The target is a BadM/Rrf2 family transcriptional regulator from Ktedonobacteria, or possibly one domain of it. Its site combines helices and loops, with charged and polar side chains around an exposed tyrosine. All structures and changes in binding here are computed, and none has been confirmed by measurement.

Target sequence: MSGNSRLTLAVHTLTWMARRMANYGDQYDFSTSREIAESVNTNPVILRELLGMMEKQHLVRVQRGSNAGWKLARKPEEITLLEVYQVVKPHTMFTLHHTPPNPQCPIGCGIGSALQGIYANVQDAMEQELARTTIADVLRDTLASTATLSRQNE

Starting design, an 82-residue minibinder: NRYRRQIRKVKEALIEKRIQLADLLHDLRILRRSEKKKRKRARKAIRKTKREIRALERELKRLKRLARRSNGHGGGGGDDVR

The two are predicted to dock like this:
């Protein structure tokens, strides 16, 4: 129950940046890793790795030097969760046998091809769903949840 | 009624702006005192957000007064009681 997925941490980071863009308007500026880490509360090495991966794929911009920091490179409504997933995804979700099964067995012969087709359909469905949601959508849903929890606590 | 919809929209905007203000105040709290430029940006955003809240509060009062006057005046014209 303890690990944070790389997708979750990346989406949290981008959503936090989208909130700052909305809150600051014309005062929006680069944010330090320290500011981001205060919200995300994760290992700083992991956070810097994710920021680097997202920068390489043009989701965020970096500024070096005495005013170092990070900024969204694209509007939140233009960044899909699929794009974030593709930046940070590990290996494929499901893998076939490590060692090829016995080809002389009717089951061993055909099971890989059958499962590959099934796994491809699952992957496609998951990716289609991620493509329907943007960082702006996540921000909206996050703020709605915060408002609901605030009313429940008085 | 048109006033009811407008009142609801203003109340929703107030909730959003008050959350925005709380976020900005938190940002100012976590910034180091040595970060003078970032603190100045936060204070400027805070002042703007406070002005927007006051404007929405004034608009809410205005709409509530209009809704009361409309209800107080609107009692006698219809035949819907018969």
């Amino acid at each position: 129950m303890s690990g944070n997925s790389r997708l979750t941490l990346a989406v949290h980071t981008l959503t936090w940046m989208a909130r700052r863009m909305a809150n600051y308007g014309d005062q929006y500026d680069f944010s330090t890793s320290r500011e981001i880490a205060e919200s995300v509360n994760t290992n700083p090495v992991i956070l810097r790795e994710l920021l680097g991966m997202m920068e390489k794929q043009h989701l965020v911009r970096v500024q070096r030097g005495s005013n170092a920091g990070w900024k969204l490179a694209r509007k939140p409504e233009e960044i899909t969760l699929l794009e974030v997933y593709q930046v940070v995804k590990p290996h494929t979700m499901f893998t076939l046998h490590h060692t090829p099964p016995n080809p002389q067995c009717p089951i061993g012969c055909g099971i890989g091809s059958a499962l590959q087709g099934i796994y491809a359909n699952v992957q496609d469905a998951m990716e289609q769903e991620l493509a329907r949601t943007t960082i702006a959508d996540v921000l909206r849903d996050t703020l709605a949840s915060t408002a609901t929890l605030s009313r429940q606590n008085e | 009624n048109r006033y009811r919809r407008q009142i609801r929209k203003v109340k929703e905007a107030l909730i959003e702006k008050r959350i925005q203000l709380a976020d900005l105040l938190h940002d100012l709290r976590i910034l180091r005192r040595s970060e003078k430029k970032k603190r100045k940006r936060a204070r400027k955003a805070i002042r703007k957000t406070k002005r927007e809240i006051r404007a929405l509060e004034r608009e809410l009062k205005r709409l509530k007064r209009l809704a009361r006057r409309s209800n107080g005046h609107g009692g006698g014209g219809g035949d819907d009681v018969r």

The binder presents two helices and their connecting loop. On helix 1, D23 and D27 pair with target R19 and R20, while L24 rests against target N23 and Y24. On helix 2, K38 and R41 pair with target E35 and D29.

## Variant 1: D23S and R41E

When D23S and R41E are modeled together, the complex is destabilized. Binder S23 hydrogen-bonds to target N23 but cannot keep the salt bridge to target R19. Binder E41 gives up target Q27 and D29 and lies against target Y28. Either lost charge pair could explain the decline.

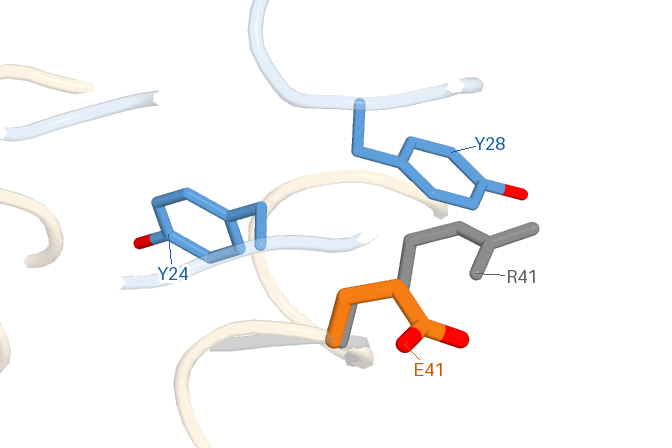
R41E near target Y24 and Y28, with the old binder overlaid on the new pose, the old side chain gray, the new one orange and target residues blue. Dashes in these pictures mark polar contacts in a single prediction; some don't hold up in repeat predictions, and the text doesn't count them.

## Variant 2: D23G

Consider D23G, which is predicted to worsen binding sharply. The binder can no longer be placed reliably. Glycine removes the carboxylate that paired with target R19, and probably loosens helix 1 as well.

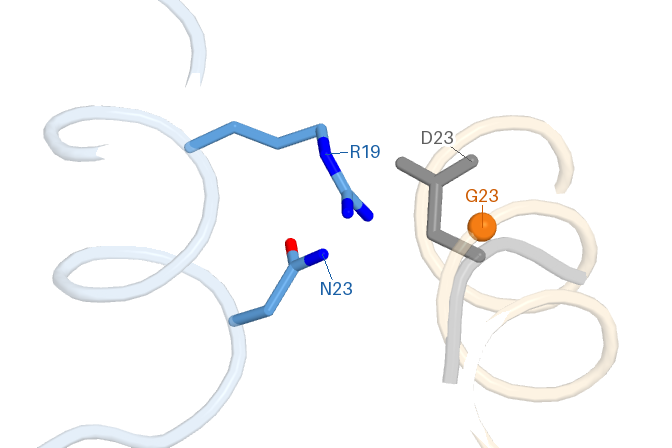
D23G beside target R19 and N23.

## Variant 3: E16M and K38F

E16M with K38F is a probable impairment. Binder M16 finds target L143, and F38 leans on target R20 and Y24. The lysine's salt bridge to target E35 and hydrogen bond to the target F30 backbone are gone, however, and the new packing apparently does not compensate.

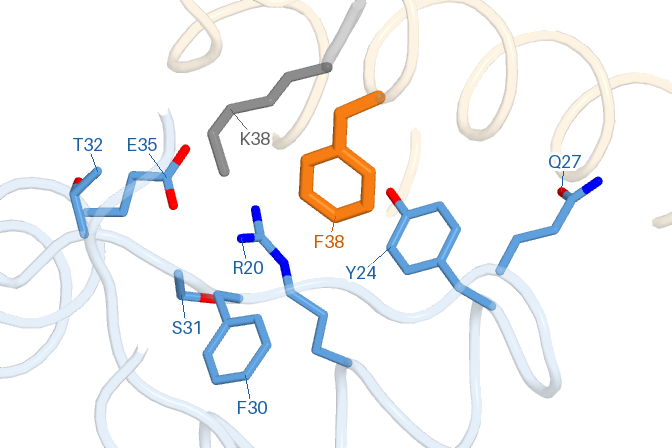
K38F among target R20, Y24, F30 and E35.

## Variant 4: L24N and I30Y

What L24N and I30Y do to predicted binding is weaken it greatly. No dependable pose emerges. Asparagine offers less nonpolar surface where leucine met target N23 and Y24, and tyrosine may be too bulky where isoleucine met target E38. The two effects cannot be separated.

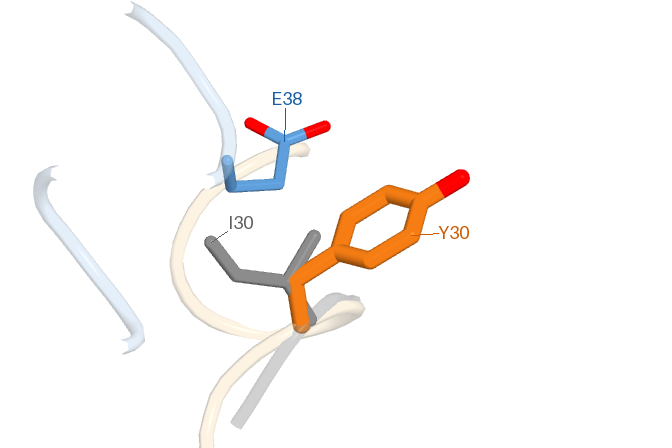
I30Y near target E38, with the variant overlaid on the earlier pose.

## Variant 5: D27I

With D27I, the binder is expected to grip the target far worse. Its placement becomes uncertain. The aspartate paired with target R20 and hydrogen-bonded to target Y24. Isoleucine can do neither, which suggests this position needs a polar group.

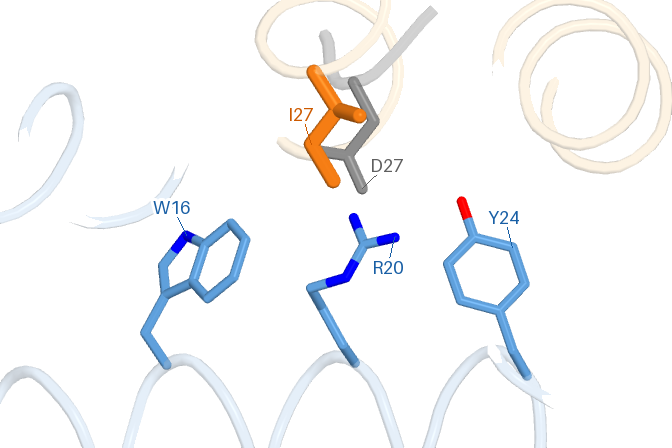
D27I beside target W16, R20 and Y24.

## Variant 6: R41K, N71D and H73P

For R41K, N71D and H73P, the computed verdict is an impaired binder. Binder K41 keeps the salt bridge to target D29 but no longer packs against it, and positions 71 and 73 make no lasting target contact. So small a difference does not clearly explain the result.

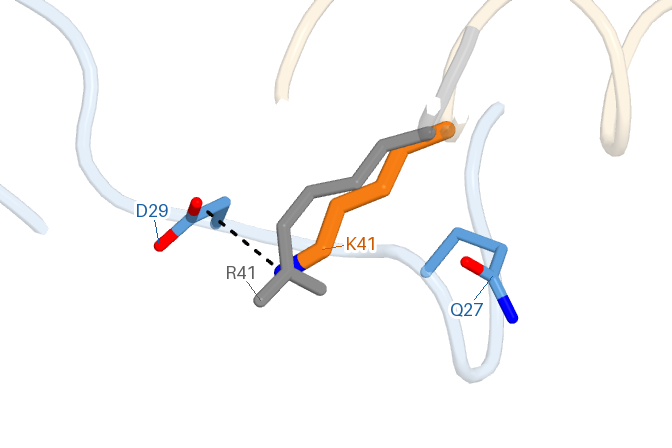
R41K beside target Q27 and D29.

## Variant 7: D23E

When D23E is modeled, the complex is stabilized. Glutamate keeps the salt bridge to target R19, packs along that side chain and hydrogen-bonds to target N23. The extra methylene seems to add reach while preserving the charge that serine and glycine lacked. This becomes the working design.

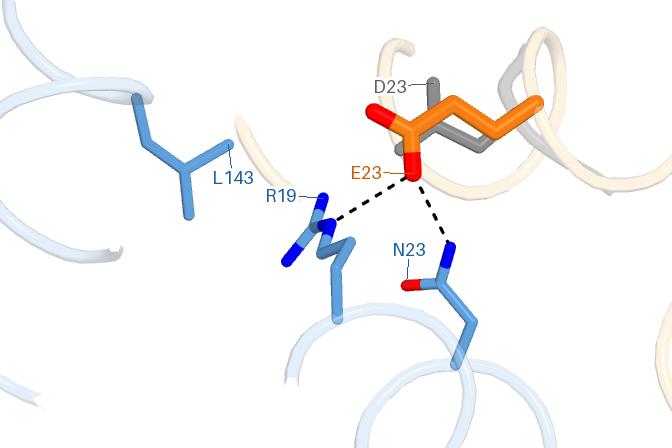
D23E near target R19, N23 and L143.

## Variant 8: D27E and R32V

The pair D27E and R32V is predicted to worsen binding severely. The model finds no convincing arrangement. Valine removes a positive charge near target R34, which ought to be harmless electrostatically. The longer glutamate may fit target R20 and Y24 poorly, but neither substitution is tested alone.

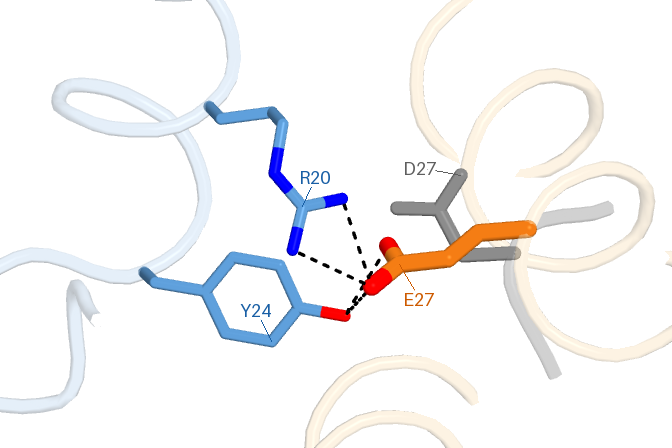
D27E beside target R20 and Y24.

## Variant 9: L24F and G78D

L24F with G78D is a probable improvement. In the working design L24 packs only against target Y24, whereas the broader phenylalanine covers target N23 too. Binder I19 also gains contact with target A147, though A42 slips off target Y24. Since D78 has no steady partner, the ring is the likelier cause. Both substitutions are carried forward.

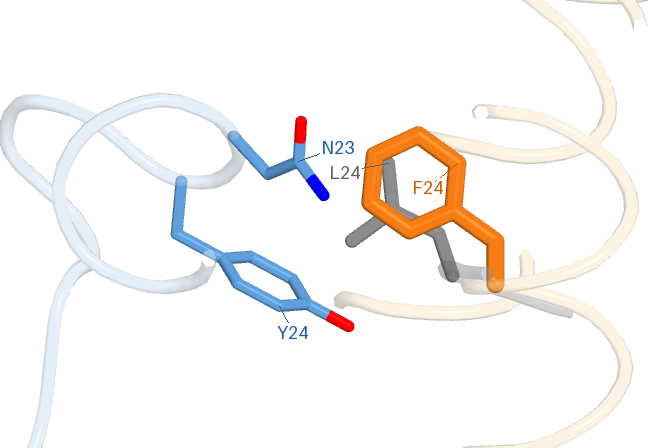
L24F against target N23 and Y24.

## Variant 10: R32K

R32K leaves predicted binding essentially as it is. Lysine, like arginine, lies against target R34 and keeps like charges close together. The working design retains R32.

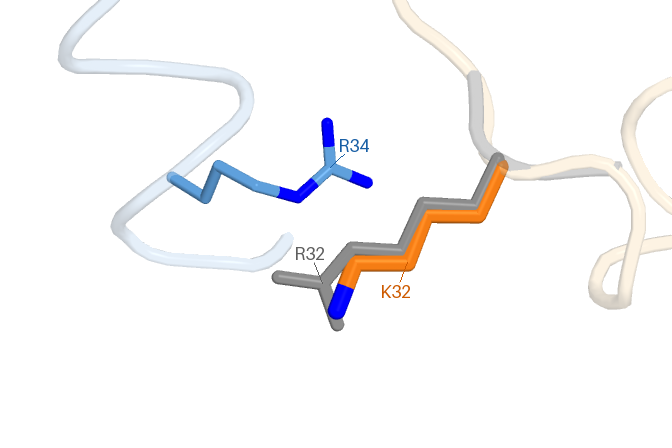
R32K beside target R34.

## Variant 11: F24L, L31T and A42V

With F24L, L31T and A42V, the modeled grip is much worse. Binder L24 still meets target N23 and Y24, and V42 gains packing on target Y24, but T31 loses leucine's contact with target E35. Binder I30 also leaves target E38, and binder E35 loses its salt bridge to target R34. A loosened connecting loop may compound the loss of the ring.

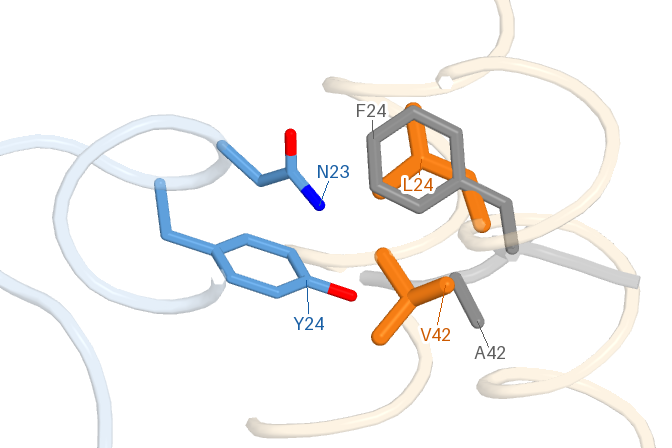
F24L and A42V near target N23 and Y24.

## Variant 12: I30M, L31V and E35F

The prediction for I30M, L31V and E35F is a badly impaired binder. It has no trustworthy pose. Binder I30 had packed on target E38 and made a backbone hydrogen bond to target R34, L31 had touched target E35, and binder E35 had paired with target R34. Changing them together plausibly unseats the loop.

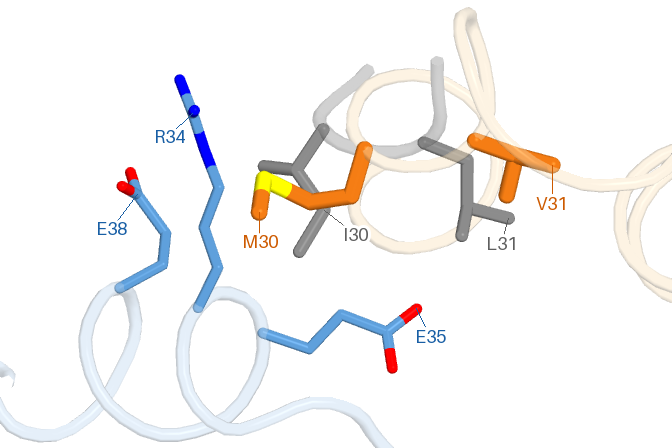
I30M and L31V near target R34, E35 and E38.

## Variant 13: E12D, D27H and K37R

Modeling E12D, D27H and K37R stabilizes the complex. Binder H27 gives up the salt bridge but hydrogen-bonds to target R20, Y24 and E35 and packs against the first two, as a flat, polar ring can. Positions 12 and 37 previously had no steady partners. Now D12 pairs with target R151, while R37 pairs with target D29 and hydrogen-bonds to target N67. Any of these could contribute, and all three enter the working design.

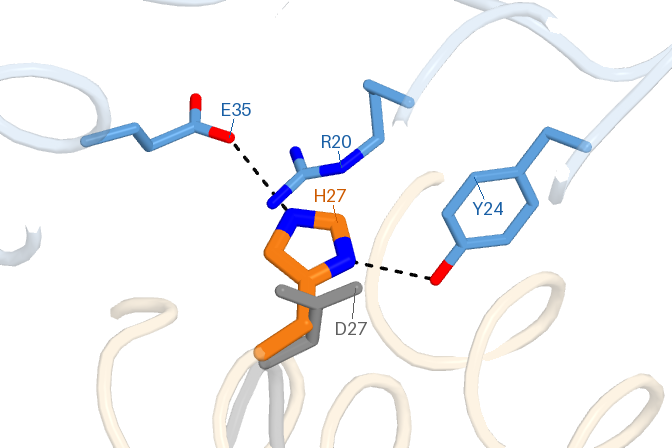
D27H among target R20, Y24 and E35.

## Variant 14: E52Q and G77D

Take E52Q and G77D, which are expected to leave binding about the same. Neither position engages the target before or after, and the working design is unchanged.

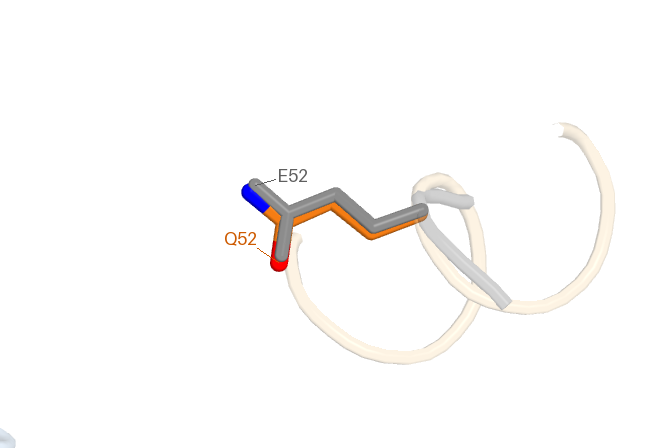
E52Q, with no target residue close enough to draw.

## Variant 15: I19G and L31F

I19G with L31F is a probable impairment, and a large one. Glycine abandons the isoleucine's packing on target T146 and A147. Binder L31 only grazed target R34 and E35, whereas F31 presses on target R20 and E35, and binder H27 loses its hold on target R20. Both lost packing and crowding of the histidine are plausible causes.

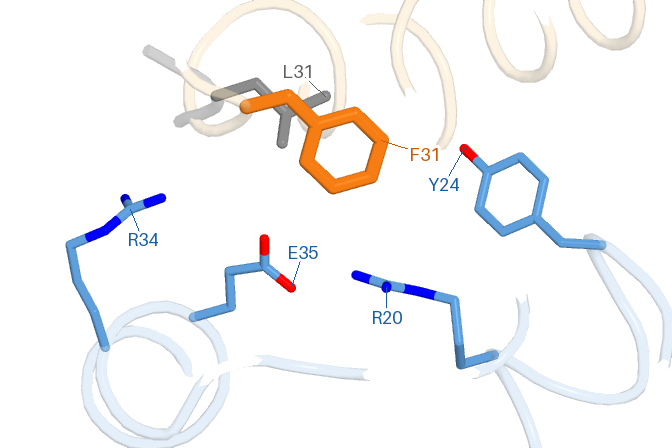
L31F among target R20, Y24, R34 and E35.

## Variant 16: Q20E, L31Y and E35M

Together, Q20E, L31Y and E35M greatly weaken predicted binding. The docking is no longer reliable. Q20E alters the hydrogen-bonding partner of target N23, L31Y adds bulk to the loop, and E35M removes the charge facing target R34. Their separate costs are unknown.

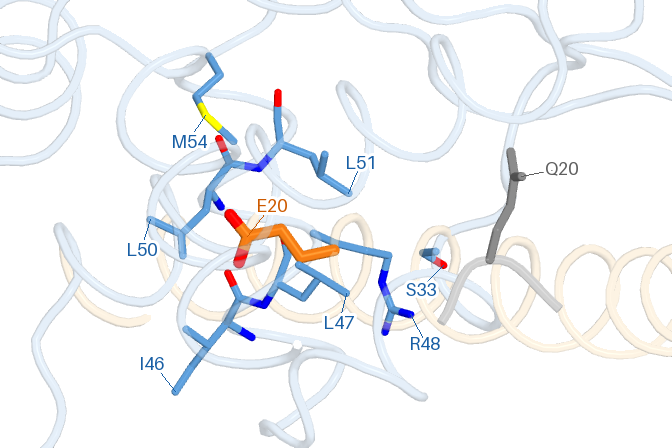
Q20E near target S33, L47, L50 and L51, with the variant overlaid on the earlier pose.

## Variant 17: R32F, A55V and G75S

With R32F, A55V and G75S, the computed grip is about the same. Binder F32 keeps the packing on target R34 without the like charge, so that repulsion apparently costs little. Positions 55 and 75 remain out of steady contact, and none of these substitutions is kept.

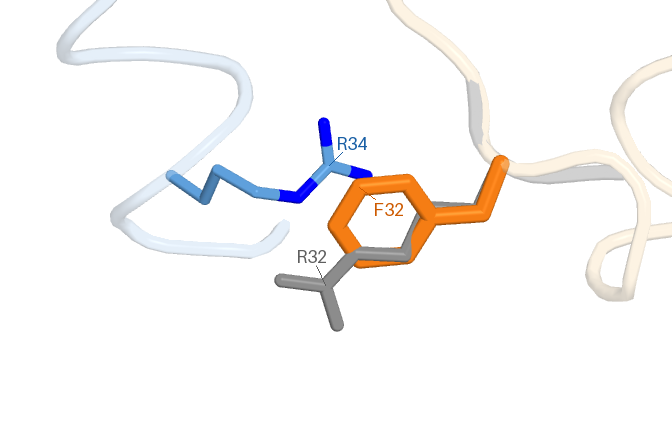
R32F against target R34.

## Variant 18: F24S, E35Q and R37E

For F24S, E35Q and R37E, the modeled verdict is a far poorer binder. No pose stands out as credible. Serine removes the ring from target N23 and Y24, glutamine cannot form the salt bridge to target R34, and glutamate puts an acid where arginine met target D29. Each could hurt.

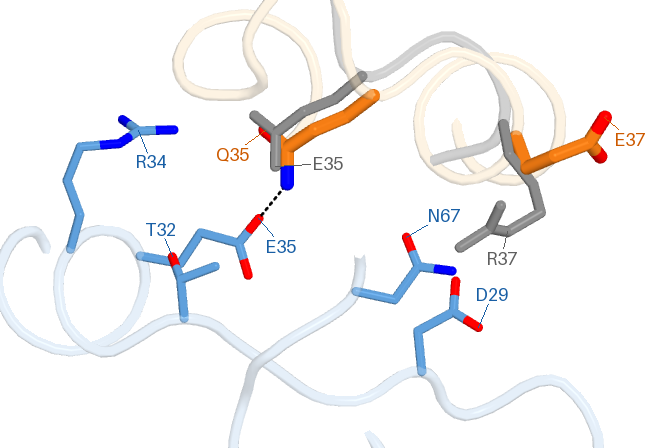
E35Q and R37E near target D29, R34, E35 and N67.

## What the target wants

The best design is variant 13, which carries E12D, D23E, L24F, D27H, K37R and G78D and is predicted to bind far better than the start, with a confidently modeled interface.

Final sequence: NRYRRQIRKVKDALIEKRIQLAEFLHHLRILRRSEKRKRKRARKAIRKTKREIRALERELKRLKRLARRSNGHGGGGDDDVR

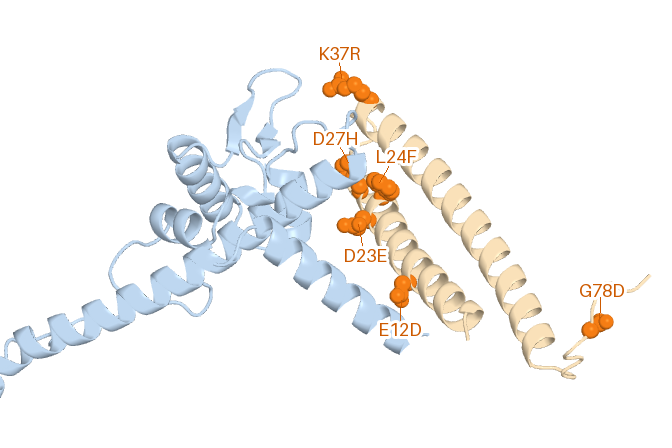
The final complex, with the target pale blue, the binder pale orange and side chains that differ from the start as orange spheres.

On binder helix 1, the predictions favor glutamate at 23 for target R19 and N23, an aromatic ring at 24 for target N23 and Y24, and a hydrogen-bonding side chain at 27, with histidine in the best design. Binder I15 and I19 supply nonpolar packing around target A147, Q20 bonds to target N23, and D12 pairs with target R151.

In the loop, they favor keeping I30, L31 and an acid at 35 for target R34, while position 32 accepts arginine, lysine or phenylalanine. On helix 2, they favor basic residues at 37, 38 and 41, facing target D29 and E35.

They argue against glycine or isoleucine in place of the polar residues at 23 and 27, respectively. On the less certain evidence of combined substitutions, they also disfavor glycine at 19, small polar residues at 24, aromatic bulk at 31, and removing or reversing the charges at 35, 37, 38 and 41.